Scientist: The target is the cold shock-like protein CspC from Escherichia coli: AKIKGQVKWFNESKGFGFITPADGSKDVFVHFSAIQGNGFKTLAEGQNVEFEIQDGQKGPAAVNVTAI

The starting binder is a nanobody, numbered sequentially along its chain: QVQLQESGGGLVQAGGSLRLSCTTSGFSSGILVDSWFRQAPGEEREFVGAIFDLDGSTDYADSVEGRFTISRDNAKNTFYLQMNSLKTEDTAVYYCARDRFIYRPNGEWETYEVWGQGTQVTVSS

Here is the predicted structure of the unmutated complex.
Amino acid sequence: AKIKGQVKWFNESKGFGFITPADGSKDVFVHFSAIQGNGFKTLAEGQNVEFEIQDGQKGPAAVNVTAI
Amino acid sequence: QVQLQESGGGLVQAGGSLRLSCTTSGFSSGILVDSWFRQAPGEEREFVGAIFDLDGSTDYADSVEGRFTISRDNAKNTFYLQMNSLKTEDTAVYYCARDRFIYRPNGEWETYEVWGQGTQVTVSS
Repeated sequence: AKIKGQVKWFNESKGFGFITPADGSKDVFVHFSAIQGNGFKTLAEGQNVEFEIQDGQKGPAAVNVTAI
Repeated sequence: QVQLQESGGGLVQAGGSLRLSCTTSGFSSGILVDSWFRQAPGEEREFVGAIFDLDGSTDYADSVEGRFTISRDNAKNTFYLQMNSLKTEDTAVYYCARDRFIYRPNGEWETYEVWGQGTQVTVSS
């Protein structure tokens, strides 16, 4: 299920960053390939988003990230 | 501590091709993003492209899209920049970089960035 959060920071050149979930859970890695939408796939610091968390061996990562 | 070393630079005619290599000095843990940047004299360092280790996805600057390709060979601890259809405006010092993101048991992330020393690419008309 999707949860809400806020972009902590995002490096637009390299295409990665972190999202802080609104529920107080730990920061989640995000890559540009996880961003849904048309056009340029980037995020702005402080942007509100909805996303899903994939727990992997290398840590939690966001998928299906949508700006809200 | 990982070290990066670029190789493969040189002089090439416009329209030509070169392949740059970035050799890493050992195993890197965590999520890895391997990238190339370039810097022409008097200009700021410019993103060229990156490859993401989790899914192999790549991203490129608009100025090189369709001409440059990044790849990785984990057996050789090396990633590459294949540069085709080179233009004089591609003349620059090219740098490789690695970003590492390590998730710790306490739920905190550690981030590390390391750069190579650069290799010159000169494209003559």

Colleague: All the structures and binding effects here are computed by a model rather than measured.

Scientist: Does T111L, in the binder's CDR3, raise, lower or preserve binding?

Colleague: It is predicted to preserve it. Thr111 rests against the target's Phe18, and the larger leucine also reaches its Trp9. Contacts shift around the binder's Phe52 and Asp99 too, but the added hydrophobic surface brings no net benefit. The starting design remains our baseline, the best so far.

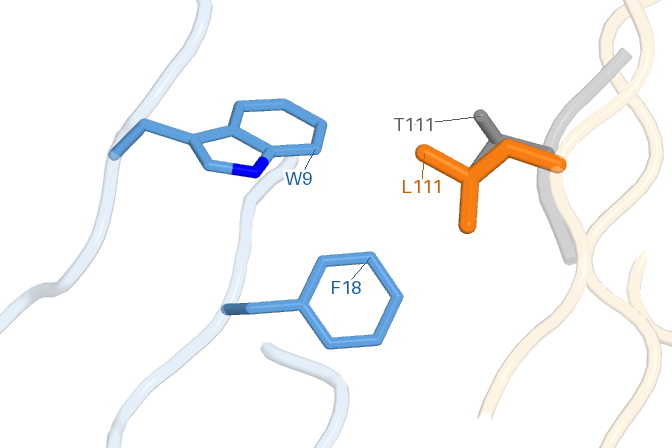
T111L beside target Trp9 and Phe18, with the old side chain gray, the new one orange and target residues blue. The close-ups each come from a single predicted structure, whose polar contacts are dashed; some don't hold up in repeat predictions, and the text doesn't count them.

Scientist: How do I31Y in CDR1 and F101L and T111H in CDR3 together affect affinity?

Colleague: Predicted affinity increases, and this variant becomes the baseline. Tyr31 keeps isoleucine's contacts with target Phe29 and Lys58 and adds a hydrogen bond to the backbone of Gly59. Leu101 covers the same aromatic patch as phenylalanine, the target's Phe16, Phe18 and Phe29, while binder position 111 moves from Phe18 to Phe16. The swaps arrive together, so none can claim the gain from this comparison.

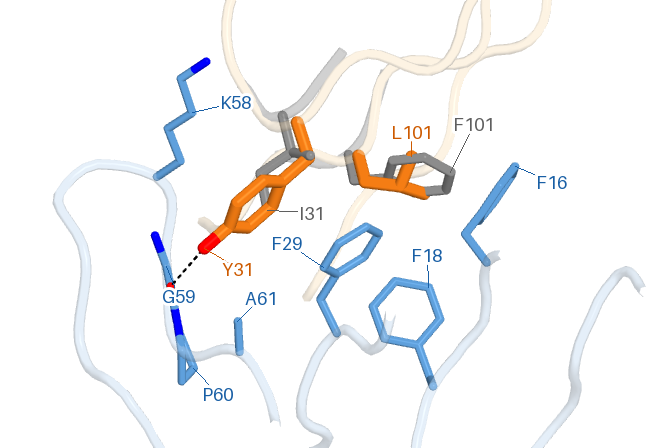
F101L and I31Y with target Phe16, Phe18, Phe29, Lys58 and Gly59.

Scientist: Following S35T and T58V, how does the binder compare with that baseline?

Colleague: It is expected to bind worse. In CDR1, Thr35 presses against target Lys14, which serine only grazes. In CDR2, position 58 hardly reaches target Phe32 either way. The contacts don't explain the drop.

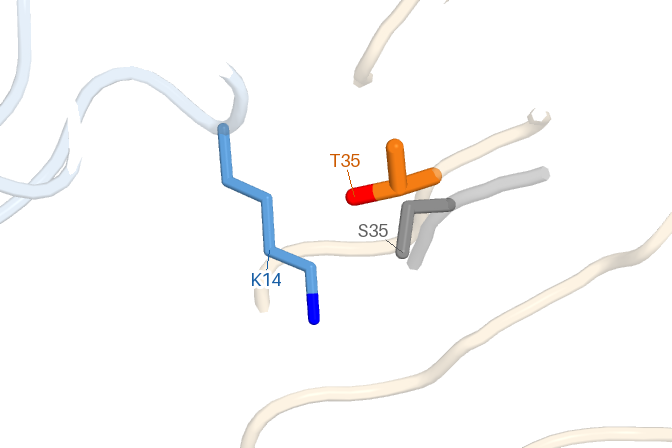
S35T beside target Lys14.

Scientist: Does W109Y in CDR3 strengthen binding, weaken it or leave it alone?

Colleague: It weakens it, in the prediction. Trp109 spans the target's Phe18, Asp27, Phe29, Gly59 and Pro60, and hydrogen bonds to the Asp27 backbone. Tyrosine loses Asp27 and bonds to the Pro60 backbone instead. Nearby binder residues pick up target Lys26, but the broad indole ring seems to suit this site better.

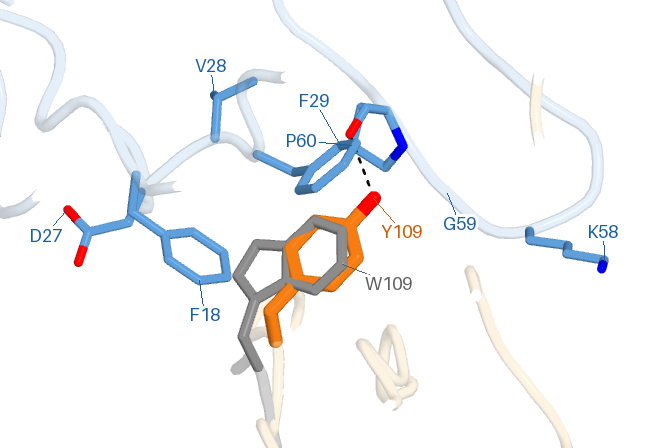
W109Y among target Phe18, Asp27, Phe29, Gly59 and Pro60.

Scientist: What is the effect of F52L, in CDR2, on affinity?

Colleague: No discernible effect is predicted, so the baseline stays. Phe52 lies against target Phe29 and His31, whereas leucine retains only His31. The backbone hydrogen bond from binder Gly30 to target Lys58 also goes. A smaller hydrophobic side chain is apparently enough here.

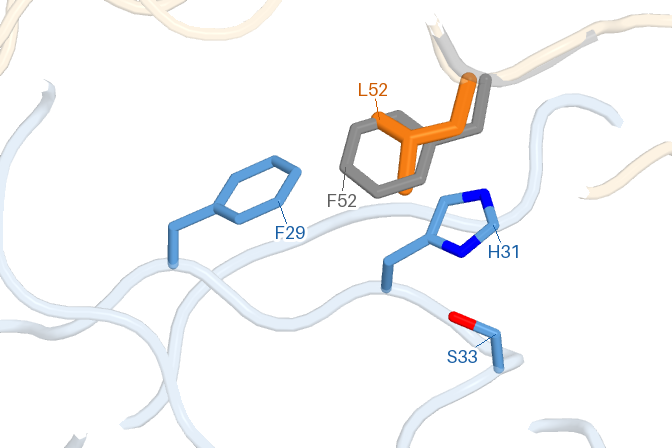
F52L near target Phe29, His31 and Ser33.

Scientist: How does a variant with A50Y, T58F and Y103S compare?

Colleague: Its modelled binding is far worse. In CDR2, Ala50 just brushes target Lys14, while tyrosine meets Ser13, Lys14, Gly15 and Phe32. Position 58 stays peripheral, and binder Asp59 loses target Phe32. In CDR3, Ser103 largely gives up tyrosine's contact with target Gly59 and Pro60. Crowding by Tyr50 is a plausible cause, but it isn't isolated.

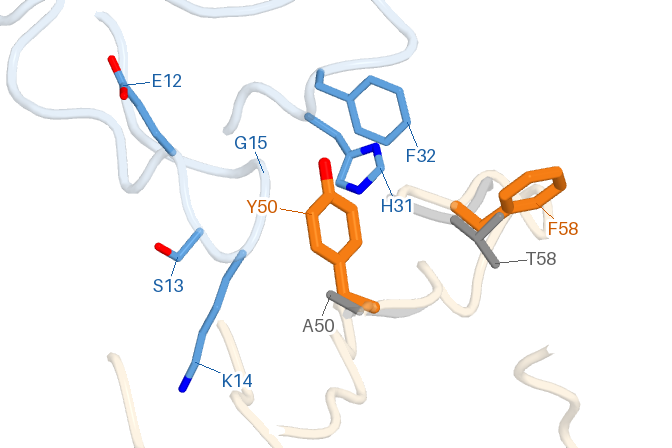
A50Y and T58F with target Ser13, Lys14, Gly15 and Phe32.

Scientist: Does Y31I combined with H111E raise, lower or preserve binding?

Colleague: It lowers predicted binding sharply. Ile31 still meets target Phe29 and Lys58 but cannot make tyrosine's hydrogen bond to Gly59. Glu111 takes histidine's place against target Phe16, and binder Leu101 loses target Phe18. Shielding a carboxylate from water beside an aromatic face may be costly, though either swap could contribute.

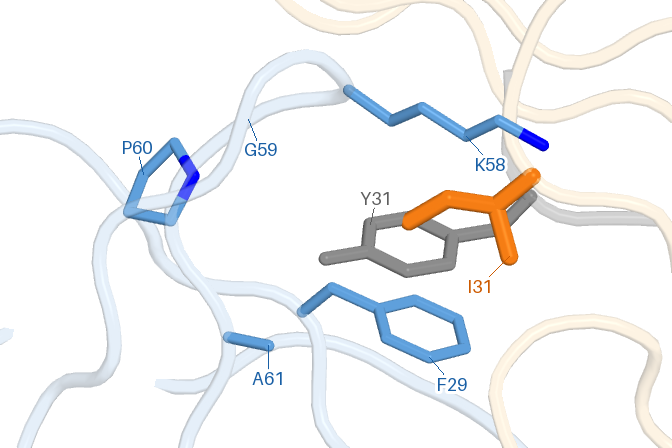
Y31I beside target Phe29, Lys58 and Gly59.

Scientist: What happens to affinity with V33I in CDR1 and D53E in CDR2?

Colleague: Computed affinity increases slightly, and both swaps enter the baseline. Val33 contacts target Phe16, and isoleucine's extra carbon extends that to Phe29. Glu53 keeps aspartate's salt bridge to target Lys58 on a longer arm. Fuller coverage of the aromatic patch may help, as might an easier reach to the lysine.

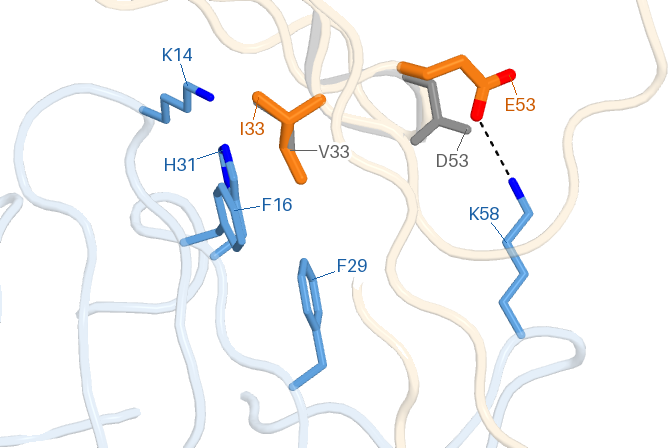
V33I and D53E with target Phe16, Phe29 and Lys58.

Scientist: After E53W, D99Y and W109V, where does the binder stand against the baseline?

Colleague: It is predicted to bind far worse. The swaps remove the acids that pair with target Lys58 and Lys14, along with the indole that lies across target Phe18 and Phe29. The model cannot place this variant reliably, so its new contacts are unknown, and the damage can't be divided among the swaps.

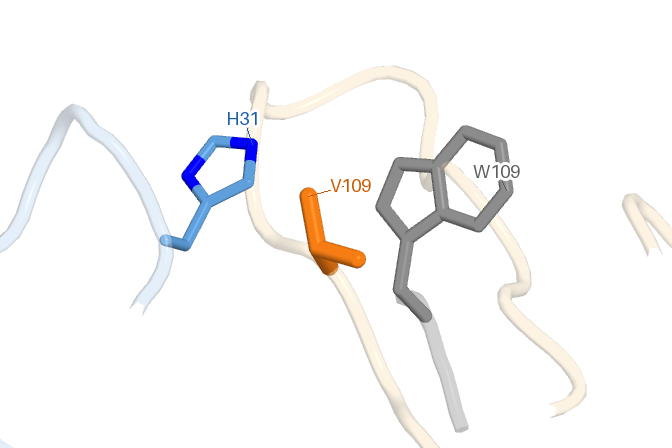
W109V near target His31, with the old binder laid onto the new pose.

Scientist: Is binding raised, lowered or preserved by Y31F?

Colleague: Preserved, according to the prediction, and the baseline keeps tyrosine. Phenylalanine loses the hydrogen bond to target Gly59, but holds Phe29 and Lys58 and adds Ala61. Elsewhere, the binder gains polar links to target Lys41 and Lys26. The hydroxyl looks dispensable, unless those gains mask its loss.

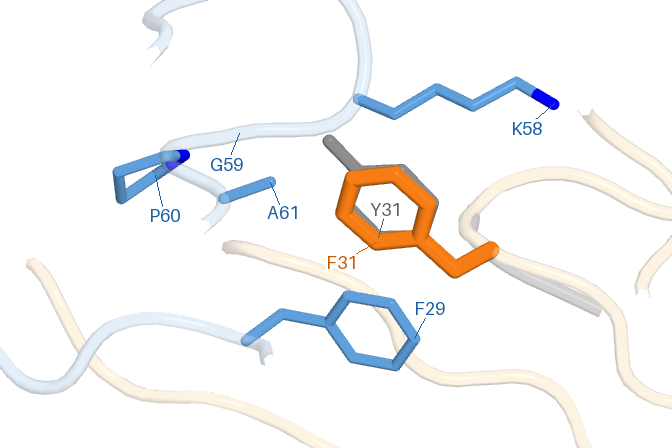
Y31F among target Phe29, Lys58, Gly59 and Ala61.

Scientist: How does Y103N affect affinity?

Colleague: Predicted affinity increases slightly, making this variant the baseline. Tyr103 lies along the target's loop at Gly59 and Pro60, while the smaller, polar asparagine touches only Gly59. Binder Asp59 gains a salt bridge to target Lys41. That bridge also appears with Y31F without a net gain, so it is an uncertain explanation.

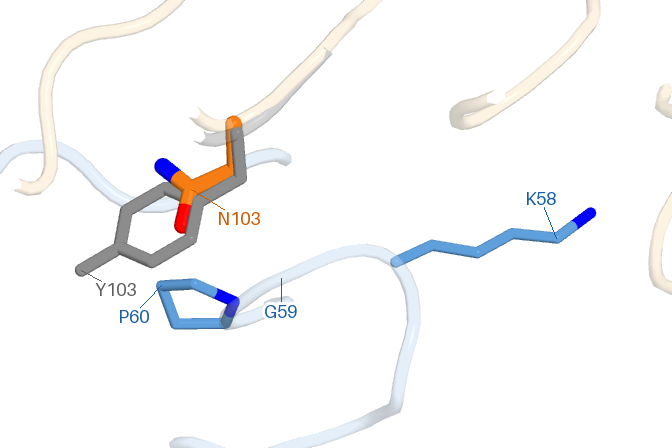
Y103N beside target Lys58, Gly59 and Pro60.

Scientist: With F52T, S57A and T58W, all in CDR2, how does the binder compare?

Colleague: It is expected to bind worse. Thr52 keeps target His31 but loses Phe29, Ala57 meets target Phe32 as serine does, and Trp58 scarcely engages. The bridge to target Lys41 disappears, although binder Leu54 moves onto target Phe29 and His31. Leucine at 52 also loses Phe29 and is tolerated, so threonine's small size and polarity, or the accompanying swaps, are likelier causes.

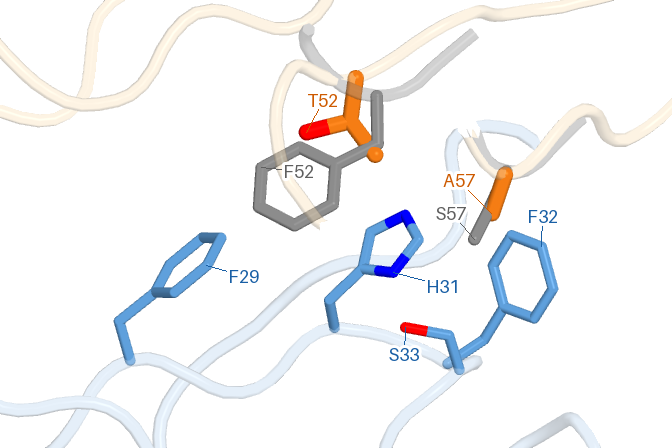
S57A and F52T with target Phe29, His31, Phe32 and Ser33.

Scientist: Does H111Y improve, reduce or maintain binding?

Colleague: It reduces modelled binding. Tyrosine keeps histidine's contact with target Phe16 and adds Trp9, while binder Asp59 loses its bridge to target Lys41. The larger ring may shift how the binder sits. As with leucine here, reaching Trp9 brings no advantage.

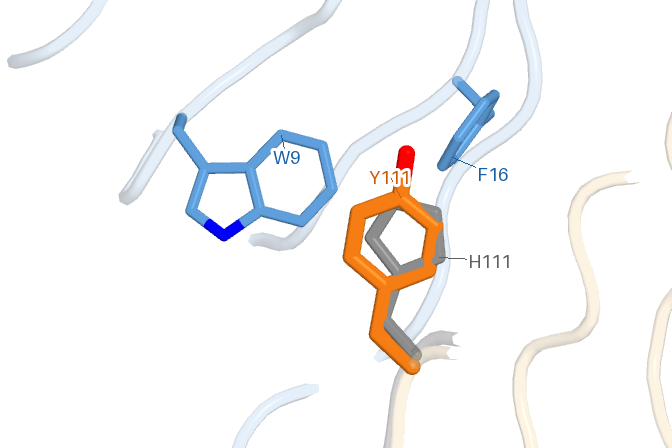
H111Y beside target Trp9 and Phe16.

Scientist: What do Y31I, I33V and N103Y together do to affinity?

Colleague: Computed affinity decreases. Each restores a starting residue: Ile31 loses target Gly59 and its hydrogen bond, Val33 loses target Phe29, and Tyr103 regains target Pro60. The Lys41 bridge goes as well. Thinner CDR1 contact could be responsible, but position 103 may share the blame.

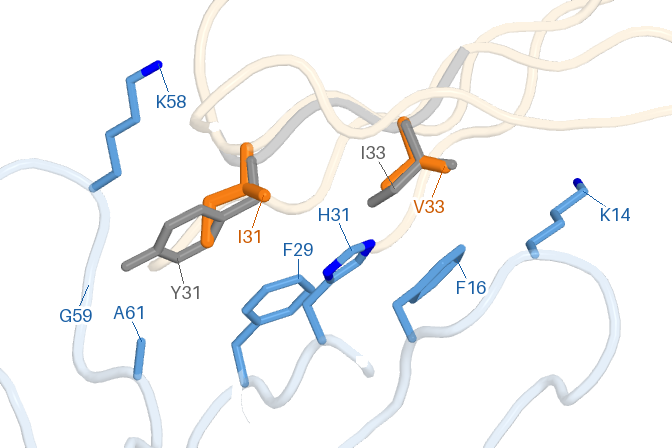
Y31I and I33V with target Phe16, Phe29, Lys58 and Gly59.

Scientist: And how does Y31I alone compare with the baseline?

Colleague: It is predicted to bind worse, which isolates a contribution from Tyr31. Isoleucine keeps target Phe29 and Lys58 but loses Gly59. Binder Ile33 also slips off target Phe29, and the Lys41 bridge breaks. Since phenylalanine is tolerated at 31, the aromatic ring probably matters more than the hydrogen bond.

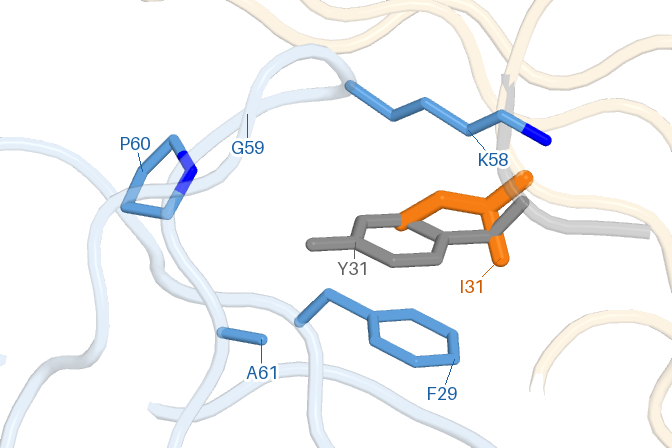
Y31I with target Phe29 and the loop from Lys58 to Ala61.

Scientist: Do I33V and L101F together raise, lower or preserve binding?

Colleague: They preserve predicted binding, and the baseline is unchanged. Val33 loses target Phe29, while Phe101 keeps leucine's contacts and adds target Trp9. Binder His111 comes away from target Phe16. The swaps could offset each other, or each could matter little.

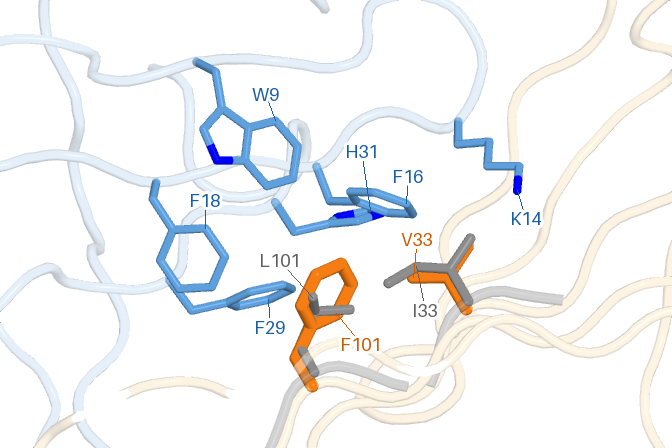
L101F and I33V against target Trp9, Phe16, Phe18 and Phe29.

Scientist: What is the effect on affinity of F52Q, T58Y and G107E?

Colleague: Affinity is predicted to decrease. Gln52 hydrogen bonds to target His31 but leaves Phe29, and Tyr58 stays at the margin. Glu107 and its CDR3 neighbours gain hydrogen bonds to target Lys26, yet binder Glu108 loses its salt bridge there. Binder Asp55 and Asp59 also lose their links to target Ser33 and Lys41. The new bonds apparently don't repay the losses, though no single swap is isolated.

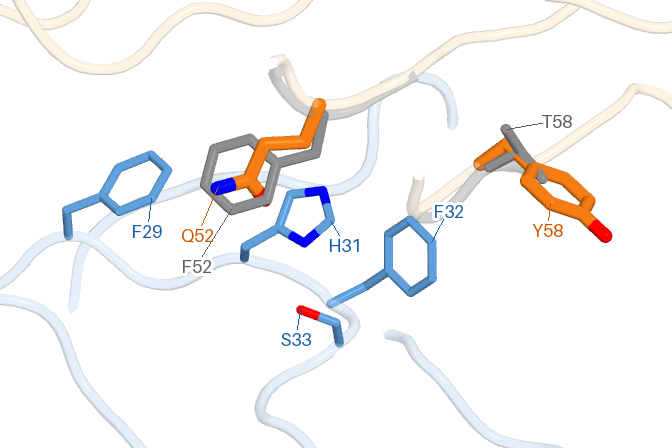
F52Q and T58Y near target Phe29, His31, Phe32 and Ser33.

Scientist: Which design comes out best overall?

Colleague: The one carrying I31Y, V33I, D53E, F101L, Y103N and T111H. It is predicted to bind far better than the start, with a confidently modelled interface: QVQLQESGGGLVQAGGSLRLSCTTSGFSSGYLIDSWFRQAPGEEREFVGAIFELDGSTDYADSVEGRFTISRDNAKNTFYLQMNSLKTEDTAVYYCARDRLINRPNGEWEHYEVWGQGTQVTVSS

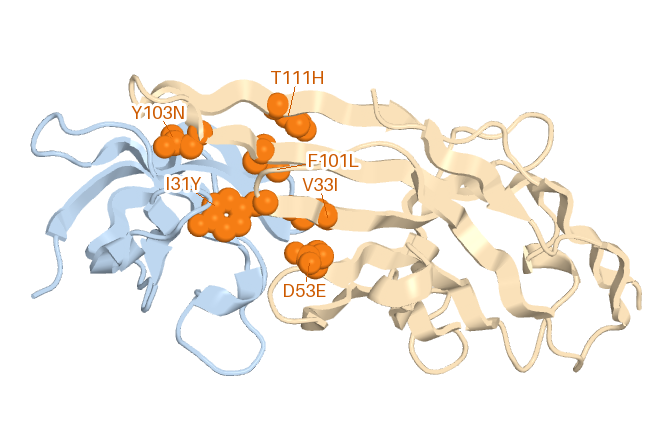
The whole final complex, with the target pale blue, the binder pale orange and side chains that differ from the start as orange spheres.

Scientist: So what does this target want from a binder?

Colleague: The predictions favor hydrophobic cover over the target's Phe16, Phe18 and Phe29. On the binder, the clearest preferences are an aromatic ring at 31 and tryptophan at 109. Isoleucine or valine serves at 33, and leucine or phenylalanine at 52 and 101. Histidine does better than tyrosine at 111, and asparagine slightly better than tyrosine at 103.

Around that core, the favored design pairs binder acids with target lysines: Glu53 with Lys58, Asp99 and Glu113 with Lys14, Asp59 with Lys41, and Glu108 with Lys26. None of these pairs is tested alone.

The predictions argue against isoleucine at 31 and a smaller side chain at 109. Less certainly, because the swaps come in groups, they discourage bulk at 50, polar residues at 52, an acid at 111 and removing the acids at 53 and 99. Large side chains at 58 find almost nothing to hold, and reaching for target Trp9 brings no predicted gain.